# Editing a minibinder against a ryegrass protein

The binder covers a largely helical surface, with aromatic and aliphatic side chains set among charged ones, on the reverse transcriptase zinc-binding domain-containing protein of Lolium multiflorum. All structures and outcomes here are computed predictions, with no measurement of binding behind them.

Target sequence: MLAIRGWPHDPLCPLCLRAPETAEHLCKECPFTMAIWNQIKSWDNDDIIDTSHDYSSTSEWWDAMISGKTNKDQNRSSGRFLYVLWNAWKERNRRIFTARRLTYLEVADITREDILQRDRAINGFGPAIPAEPD

Starting binder, 67 residues forming two helices: WYFVGIYLDFVKFEKEMFKEVKESAKNSKDKEYGKWLVKNFKRDAKEFMTIFAFLVKRLIIEQKKNQ

Predicted structure:
């Protein structure tokens, strides 16, 4: 196992510690990422993202998620998908490269805030607007 | 393209996390481990960004069909 994650790091995913870390695992298979998903769905009380189907790949899941929907529903589902992956990836890096770690609930809270801020920007202006805080 | 903001947020975070990765590498007792931290972060960030861009491209194509 000569993956770049291997030295001197355990080859297991730092979020779940149950499977080798690959991009595909992090995106759709990791229990930590799935827990974030389930928390987001619980807060929204909205079944816009299907987490119950075992898709063969991340791109297959993505395509199923956006297929046959209006642009509005595509924006809602794709935005949530991307921010969950984004925040799972951030926490993965935090655990590998720093001494800090967050719980899945803390990551889910951050993810929800990102989604709300993006939804606000879309409803008010296009994506080119937000002034980033330092 | 309404996901440009998401992309820019990712780039900003990568830059900030890289500062912390360099600090960790600098403080490491094992120079080879420090080199692996930097190399590993750069490679993984590039791979993740490639996935992100691929997914967004597929969404744009699907939305053009709705017009």
């Amino acid at each position: 196992m000569l993956a770049i994650r291997g030295w001197p790091h355990d080859p297991l995913c730092p979020l779940c510690l149950r499977a080798p870390e690959t991009a595909e695992h992090l995106c759709k298979e990791c229990p930590f990422t799935m827990a974030i998903w389930n928390q987001i769905k619980s807060w929204d009380n909205d079944d816009i993202i299907d987490t119950s189907h075992d898709y063969s790949s991340t791109s297959e899941w993505w395509d199923a998620m956006i297929s046959g929907k209006t642009n509005k529903d595509q924006n809602r589902s794709s935005g949530r998908f991307l921010y969950v992956l984004w925040n799972a990836w951030k926490e993965r890096n935090r655990r590998i490269f720093t001494a800090r770690r967050l719980t899945y609930l803390e990551v889910a809270d951050i993810t929800r805030e990102d989604i709300l801020q993006r939804d606000r920007a879309i409803n008010g202006f296009g994506p080119a607007i937000p002034a980033e805080p330092d | 393209w309404y996901f440009v903001g998401i992309y820019l947020d990712f780039v900003k975070f990568e830059k900030e996390m890289f500062k912390e990765v360099k600090e960790s590498a600098k403080n490491s007792k094992d120079k080879e481990y420090g080199k692996w931290l930097v190399k590993n972060f750069k490679r993984d960030a590039k791979e993740f960004m490639t996935i992100f861009a691929f997914l967004v491209k597929r969404l744009i194509i699907e939305q053009k069909k709705n017009q």

Each step is compared with the parent sequence, the best design up to that point. Edited residues always belong to the binder, and the partners they contact belong to the target.

## Ser24 to Ile, Asp44 to Ser, Phe54 to Ser

Q: Ser24 hydrogen-bonds to the Phe97 backbone, Asp44 touches Ile4 and salt-bridges Arg92, and Phe54 grazes Ser59. What happens when they become Ile, Ser and Ser?

A: The modelled interface improves greatly, and this becomes the parent sequence. Ile24 rests against Phe97, Ser44 hydrogen-bonds to Trp89 and Arg92, and Ser54 stays peripheral. Nonpolar cover for Phe97 and a small polar group beside Trp89 may both help, but neither edit is isolated.

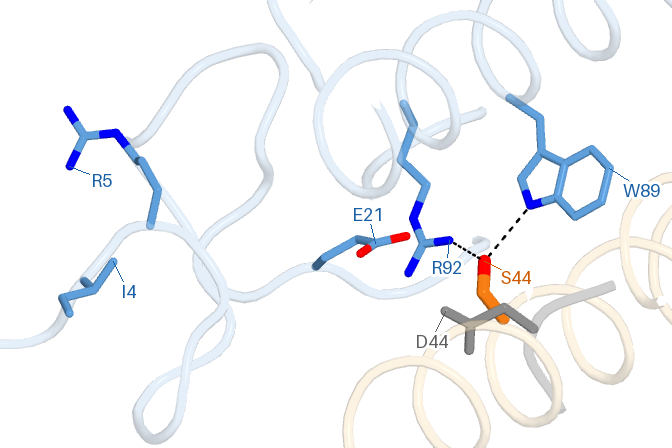
Asp44 to Ser, with the old side chain gray, the new one orange, and target residues including Trp89 and Arg92 blue. Dashes in these pictures mark polar contacts in a single prediction; the description keeps to bonds found in a majority of the models.

## Phe3 to Ala

Q: Phe3 leans on Leu82. What does trimming it to Ala do?

A: The edit is predicted to stabilize the complex and is kept. Ala3 hardly reaches the target, but binder Tyr2 gains a hydrogen bond to Asp119, and binder Ile6 meets Gly79 and Trp86. Removing the ring may let the first helix settle better.

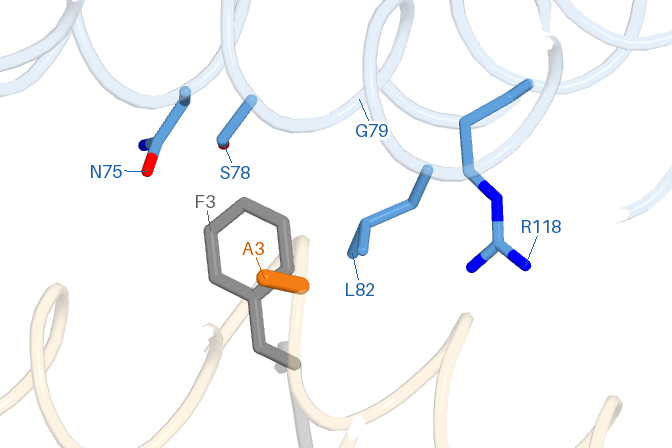
Phe3 to Ala, near target Ser78 and Leu82.

## Leu55 to Val

Q: Leu55 touches Trp62 and Phe81, with a backbone hydrogen bond to Trp62. How does Val compare?

A: It scores about the same and is not kept. Val retains these contacts and adds Leu82, so a shorter hydrophobic group seems sufficient.

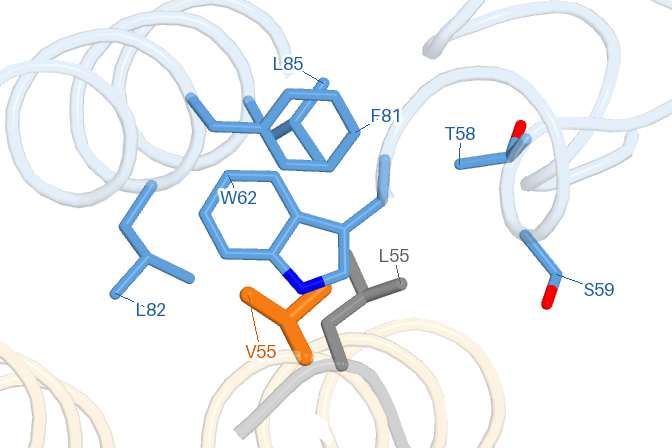
Leu55 to Val, near target Trp62, Phe81 and Leu82.

## Phe41 to Pro

Q: Phe41, in the second helix, lies against Trp89, Asn93 and Phe97. What follows from Pro?

A: This variant is expected to be a much weaker binder and is dropped. Pro41 has no lasting target contact. It probably leaves a gap between the aromatic rings and, lacking an amide hydrogen, may also distort the helix.

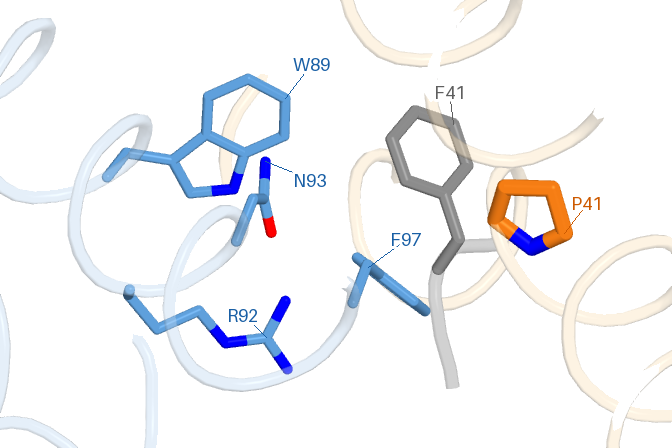
Phe41 to Pro, near target Trp89, Asn93 and Phe97.

## Phe52 to Leu

Q: Phe52 contacts Leu82, Leu85 and Trp86. How does Leu fare?

A: The calculation barely distinguishes them, and Phe stays. Leu52 reaches only Leu85, but binder Phe10 picks up Leu82 and Tyr83, perhaps compensating.

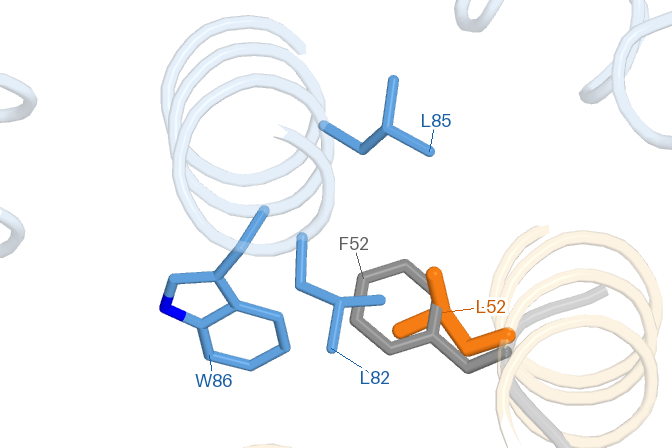
Phe52 to Leu, near target Leu82, Leu85 and Trp86.

## Phe13 to Glu

Q: Phe13, in the first helix, meets Trp86, Trp89 and Lys90. What if it becomes Glu?

A: The calculation favors Glu, which is carried forward. It still lies against Trp86, now hydrogen-bonding to it, and forms a salt bridge with Lys90. An indole NH and a lysine amine plausibly suit a polar neighbor better than a phenyl ring.

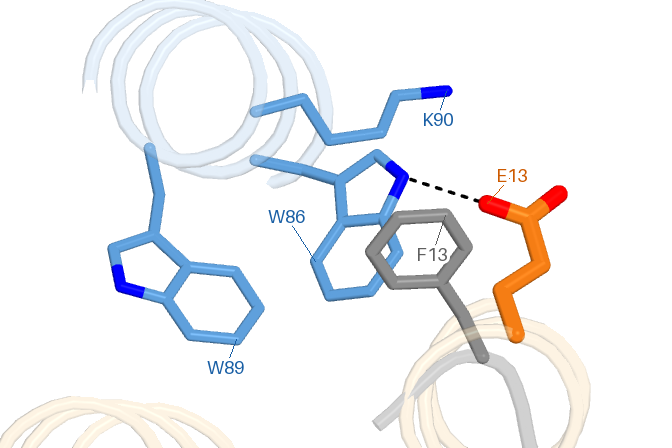
Phe13 to Glu, near target Trp86, Trp89 and Lys90.

## Phe52 to Leu, alongside Glu13

Q: Phe52 still touches Leu82, Leu85 and Trp86. What does Leu do in the new parent sequence?

A: Again the score hardly moves, and Phe remains. Leu52 holds only Leu85, suggesting that the ring's wider reach is dispensable.

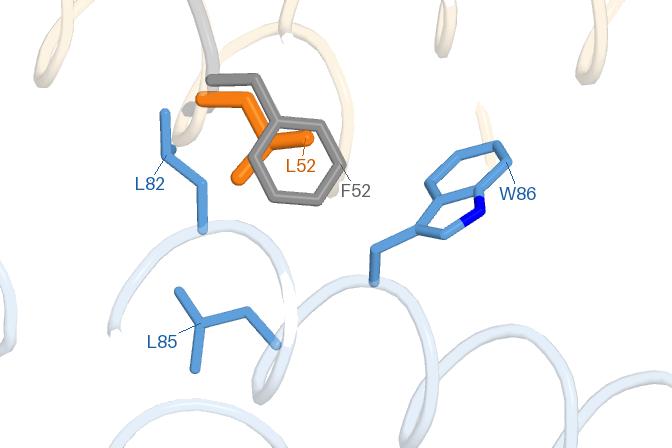
Phe52 to Leu, beside target Leu82, Leu85 and Trp86.

## Glu13 to Gln

Q: Glu13 bonds with Trp86 and Lys90. What is the effect of uncharged Gln?

A: The two are about level, so Glu stays. Gln13 touches Trp86 without the hydrogen bond or salt bridge. Glu's advantage over Phe may therefore owe more to polarity or reduced bulk than to charge.

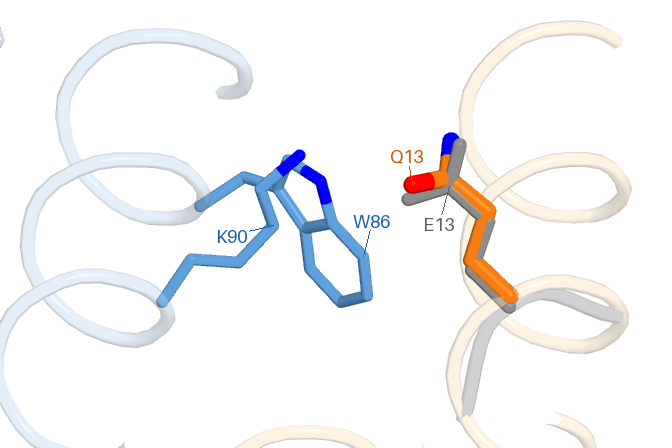
Glu13 to Gln, near target Trp86 and Lys90.

## Glu13 to Trp, Val21 to Gln, Ile51 to Thr, Arg58 to Asn

Q: Glu13 engages Trp86 and Lys90, Val21 touches Phe97, Ile51 touches Ala23, and Arg58 lies on Trp62 while salt-bridging Asp63. What comes of Trp, Gln, Thr and Asn, respectively?

A: The set is far inferior by the score and is discarded. Trp13 contacts Trp86, Trp89 and Lys90, and Gln21 stays on Phe97, but Thr51 and Asn58 scarcely reach the target. Lost salt bridges and thinner nonpolar packing could share the blame.

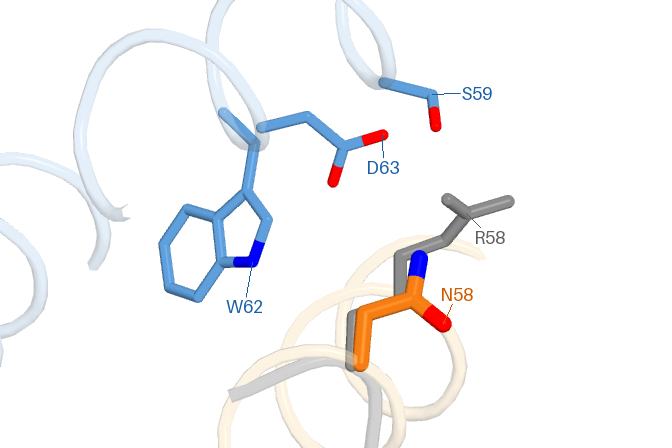
Arg58 to Asn, near target Ser59, Trp62 and Asp63.

## Phe10 to Leu, Leu55 to Tyr, Leu59 to Phe

Q: Phe10 covers Leu82, Tyr83 and Trp86; Leu55 meets Trp62 and Phe81; Leu59 meets Trp62, Ile66 and Gln74. How do Leu, Tyr and Phe perform in their places?

A: The modelled interface deteriorates, and the parent sequence stands. Leu10 keeps only Trp86, Tyr55 adds Thr58, and Phe59 trades Trp62 and Ile66 for Ser78. Rings may fit poorly around Trp62, though reduced contact at binder position 10 could also be responsible.

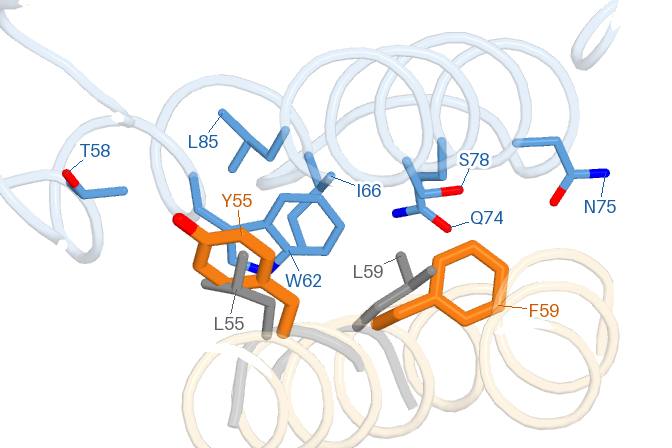
Leu55 to Tyr and Leu59 to Phe, near target Thr58, Trp62, Ile66 and Ser78.

## Asp9 to Glu

Q: Asp9 forms a salt bridge with Arg118. Does lengthening it to Glu matter?

A: The prediction is essentially unchanged, and Asp stays. Glu9 keeps the bridge and adds a hydrogen bond to Tyr83, which may merely replace one with water.

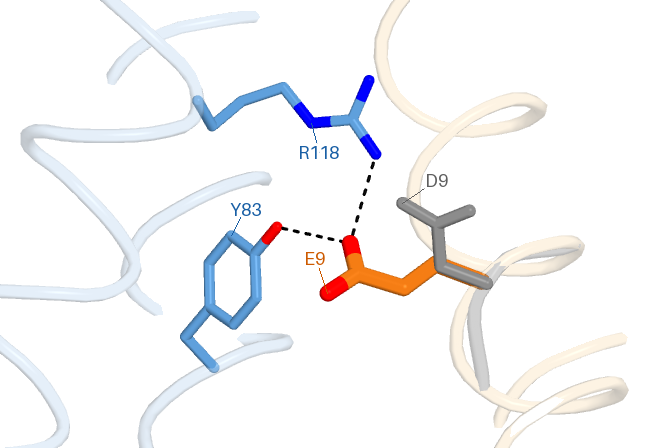
Asp9 to Glu, near target Tyr83 and Arg118.

## Trp1 to Gln, Tyr2 to Leu, Ile6 to Asp, Leu55 to Met

Q: Trp1 has no stable partner; Tyr2 contacts Asn75, Arg118, Asp119 and Ile122; Ile6 touches Leu82, Tyr83 and Arg118; Leu55 meets Trp62 and Phe81. What results from Gln, Leu, Asp and Met?

A: The variant is expected to be a stronger binder and becomes the parent sequence. Gln1 remains free, Leu2 keeps Arg118 and Ile122, and Met55 extends to Leu82 and Leu85. Asp6 hydrogen-bonds to Tyr83 and takes over the Arg118 salt bridge from binder Asp9. That polar pairing is a plausible contributor, though it is not tested alone.

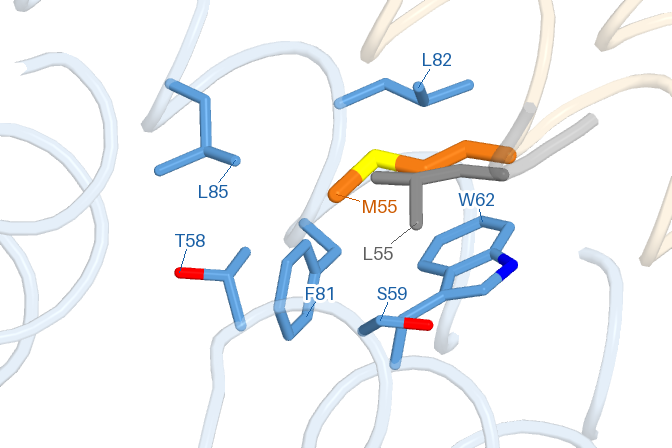
Leu55 to Met, near target Trp62, Phe81, Leu82 and Leu85.

## Gln63 to Arg

Q: Gln63, late in the second helix, hydrogen-bonds to Asn75. What does Arg change?

A: Very little by the score, so it is not adopted. Arg63 adds hydrogen bonds to Asn71, perhaps offset by the cost of ordering a long side chain.

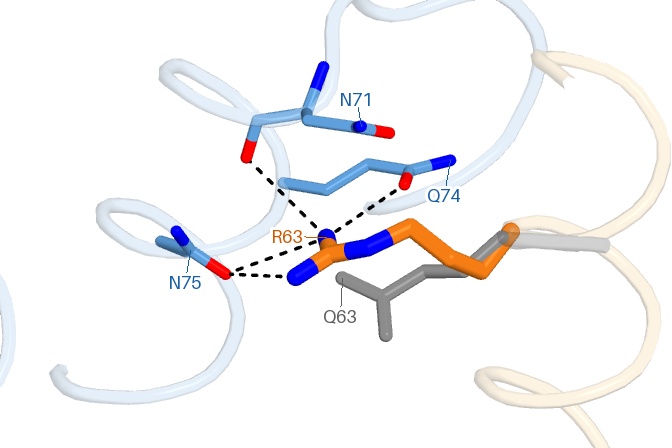
Gln63 to Arg, near target Asn71 and Asn75.

## Met17 to Leu

Q: Met17 spans Trp86, Trp89 and Lys90. How does branched Leu compare?

A: The calculation has no clear preference, and Met stays. Leu17 touches only Lys90, and the contacts do not explain why this costs so little.

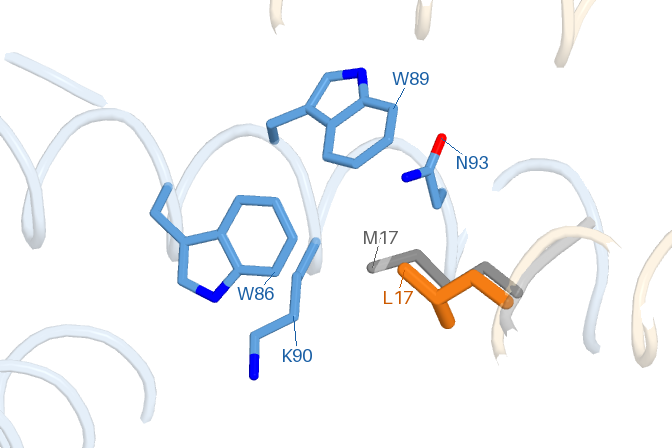
Met17 to Leu, near target Trp86, Trp89 and Lys90.

## Ile24 to Leu

Q: Ile24 rests on Phe97. What about its isomer, Leu?

A: The result is a near tie, leaving Ile in place. Leu24 also meets Phe97, which apparently accepts either aliphatic shape.

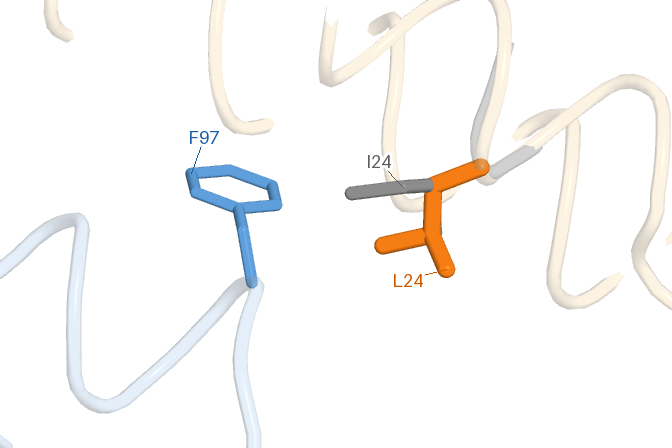
Ile24 to Leu, near target Phe97.

## Leu2 to Lys, Met17 to Gly, Arg43 to Tyr, Leu59 to His

Q: Leu2 touches Arg118 and Ile122; Met17 spans Trp86, Trp89 and Lys90; Arg43 sits near the like-charged Arg92; Leu59 meets Trp62, Ile66 and Gln74. What do Lys, Gly, Tyr and His bring?

A: Together they are predicted to destabilize the complex severely, and none is kept. Lys2 retains its partners, Gly17 and Tyr43 have no consistent ones, and His59 loses Trp62 and Ile66. Lost hydrophobic packing and a helix loosened by glycine are likely causes, but they cannot be separated here.

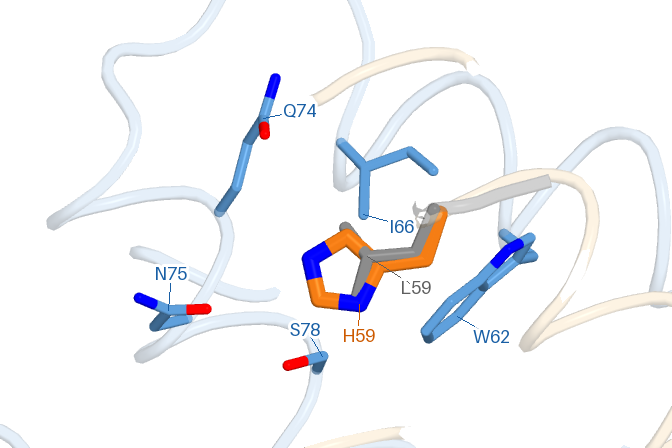
Leu59 to His, near target Trp62, Ile66, Gln74 and Ser78.

## Leu37 to Val

Q: Leu37 reaches Phe97 from the second helix. What happens with Val?

A: The modelled interface is about as good, and Leu stays. Val37 still touches Phe97 and binder Asn40 joins it, possibly making up for the smaller side chain.

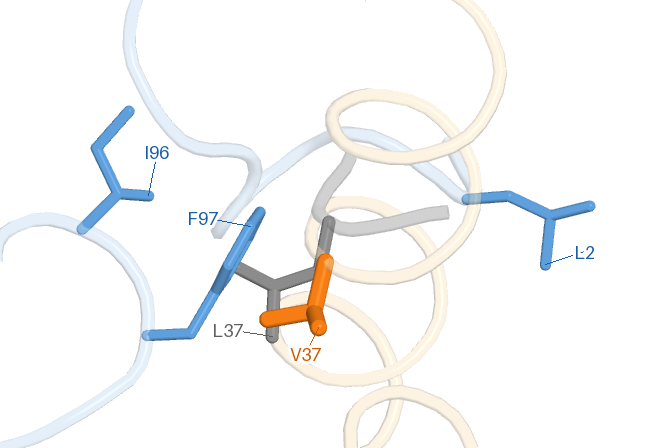
Leu37 to Val, near target Ile96 and Phe97.

## Leu2 to Tyr, Phe10 to Met, Tyr33 to Glu, Met55 to Leu

Q: Leu2 touches Arg118 and Ile122; Phe10 covers Leu82, Tyr83 and Trp86; Tyr33 meets Trp7; Met55 contacts Trp62, Phe81, Leu82 and Leu85. Where do Tyr, Met, Glu and Leu leave the design?

A: It is roughly level with the parent sequence, which is retained. Tyr2 keeps Ile122, Met10 preserves the ring's partners, Glu33 meets Ile4 and Trp7, and Leu55 gives up Leu82 and Leu85. Enough packing seems to survive, although opposing effects could cancel.

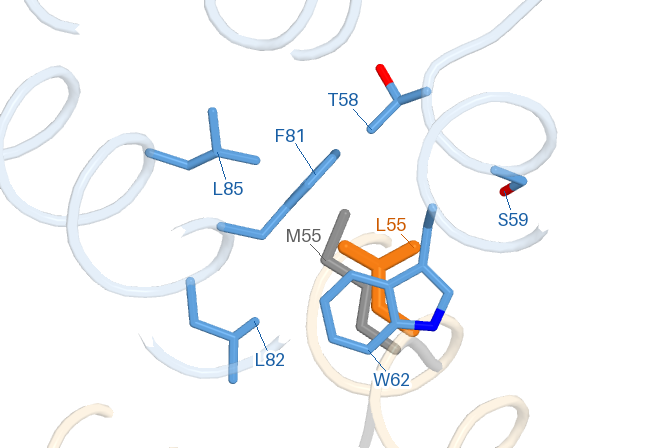
Met55 to Leu, near target Trp62, Phe81, Leu82 and Leu85.

## Met55 to Leu

Q: Met55 lies among Trp62, Phe81, Leu82 and Leu85. What does Leu do on its own?

A: It is neither favored nor disfavored, and Met stays. Leu55 keeps Trp62 and Phe81, while binder Phe52 picks up Leu82. The gain in the step that introduced Met55 therefore probably comes from the edits at binder positions 1, 2 or 6.

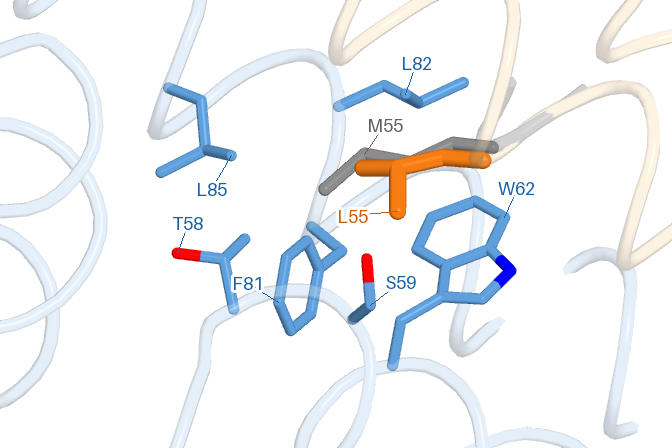
Met55 to Leu, beside target Trp62, Phe81, Leu82 and Leu85.

## What this target wants from a binder

The best design is: QLAVGDYLDFVKEEKEMFKEVKEIAKNSKDKEYGKWLVKNFKRSAKEFMTIFASMVKRLIIEQKKNQ

Far superior to the start by the score, and with a confidently predicted interface, it carries Trp1 to Gln, Tyr2 to Leu, Phe3 to Ala, Ile6 to Asp, Phe13 to Glu, Ser24 to Ile, Asp44 to Ser, Phe54 to Ser and Leu55 to Met.

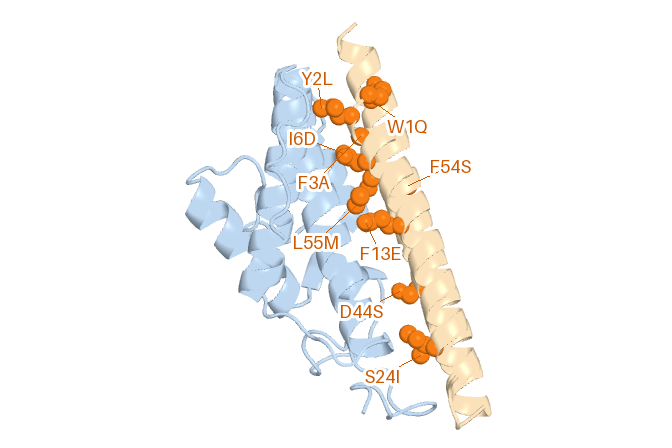
The final complex, with the target pale blue, the binder pale orange and side chains that differ from the start as orange spheres.

The predictions favor hydrophobic cover for the target's aromatic residues. Binder Phe41 sits against Trp89 and Phe97, with the unedited Phe48 also on Trp89. Aliphatic groups at binder positions 21, 24 and 37 surround Phe97, while binder Met55, Arg58 and Leu59 cover Trp62. Exact shape often matters little: position 55 accepts Leu, Val or Met, position 52 Phe or Leu, and position 17 Met or Leu.

Along the first helix, the calculation prefers small Ala to Phe at position 3, and polar Glu or Gln at position 13. Binder Asp6 facing Tyr83 and Arg118, and binder Ser44 facing Trp89, belong to favored combinations, though their individual worth is unknown.

The clearest thing to avoid is proline at binder position 41. Combined edits also caution, less directly, against glycine at 17, rings at 59, and giving up the salt bridges to target Lys90 and Asp63 together.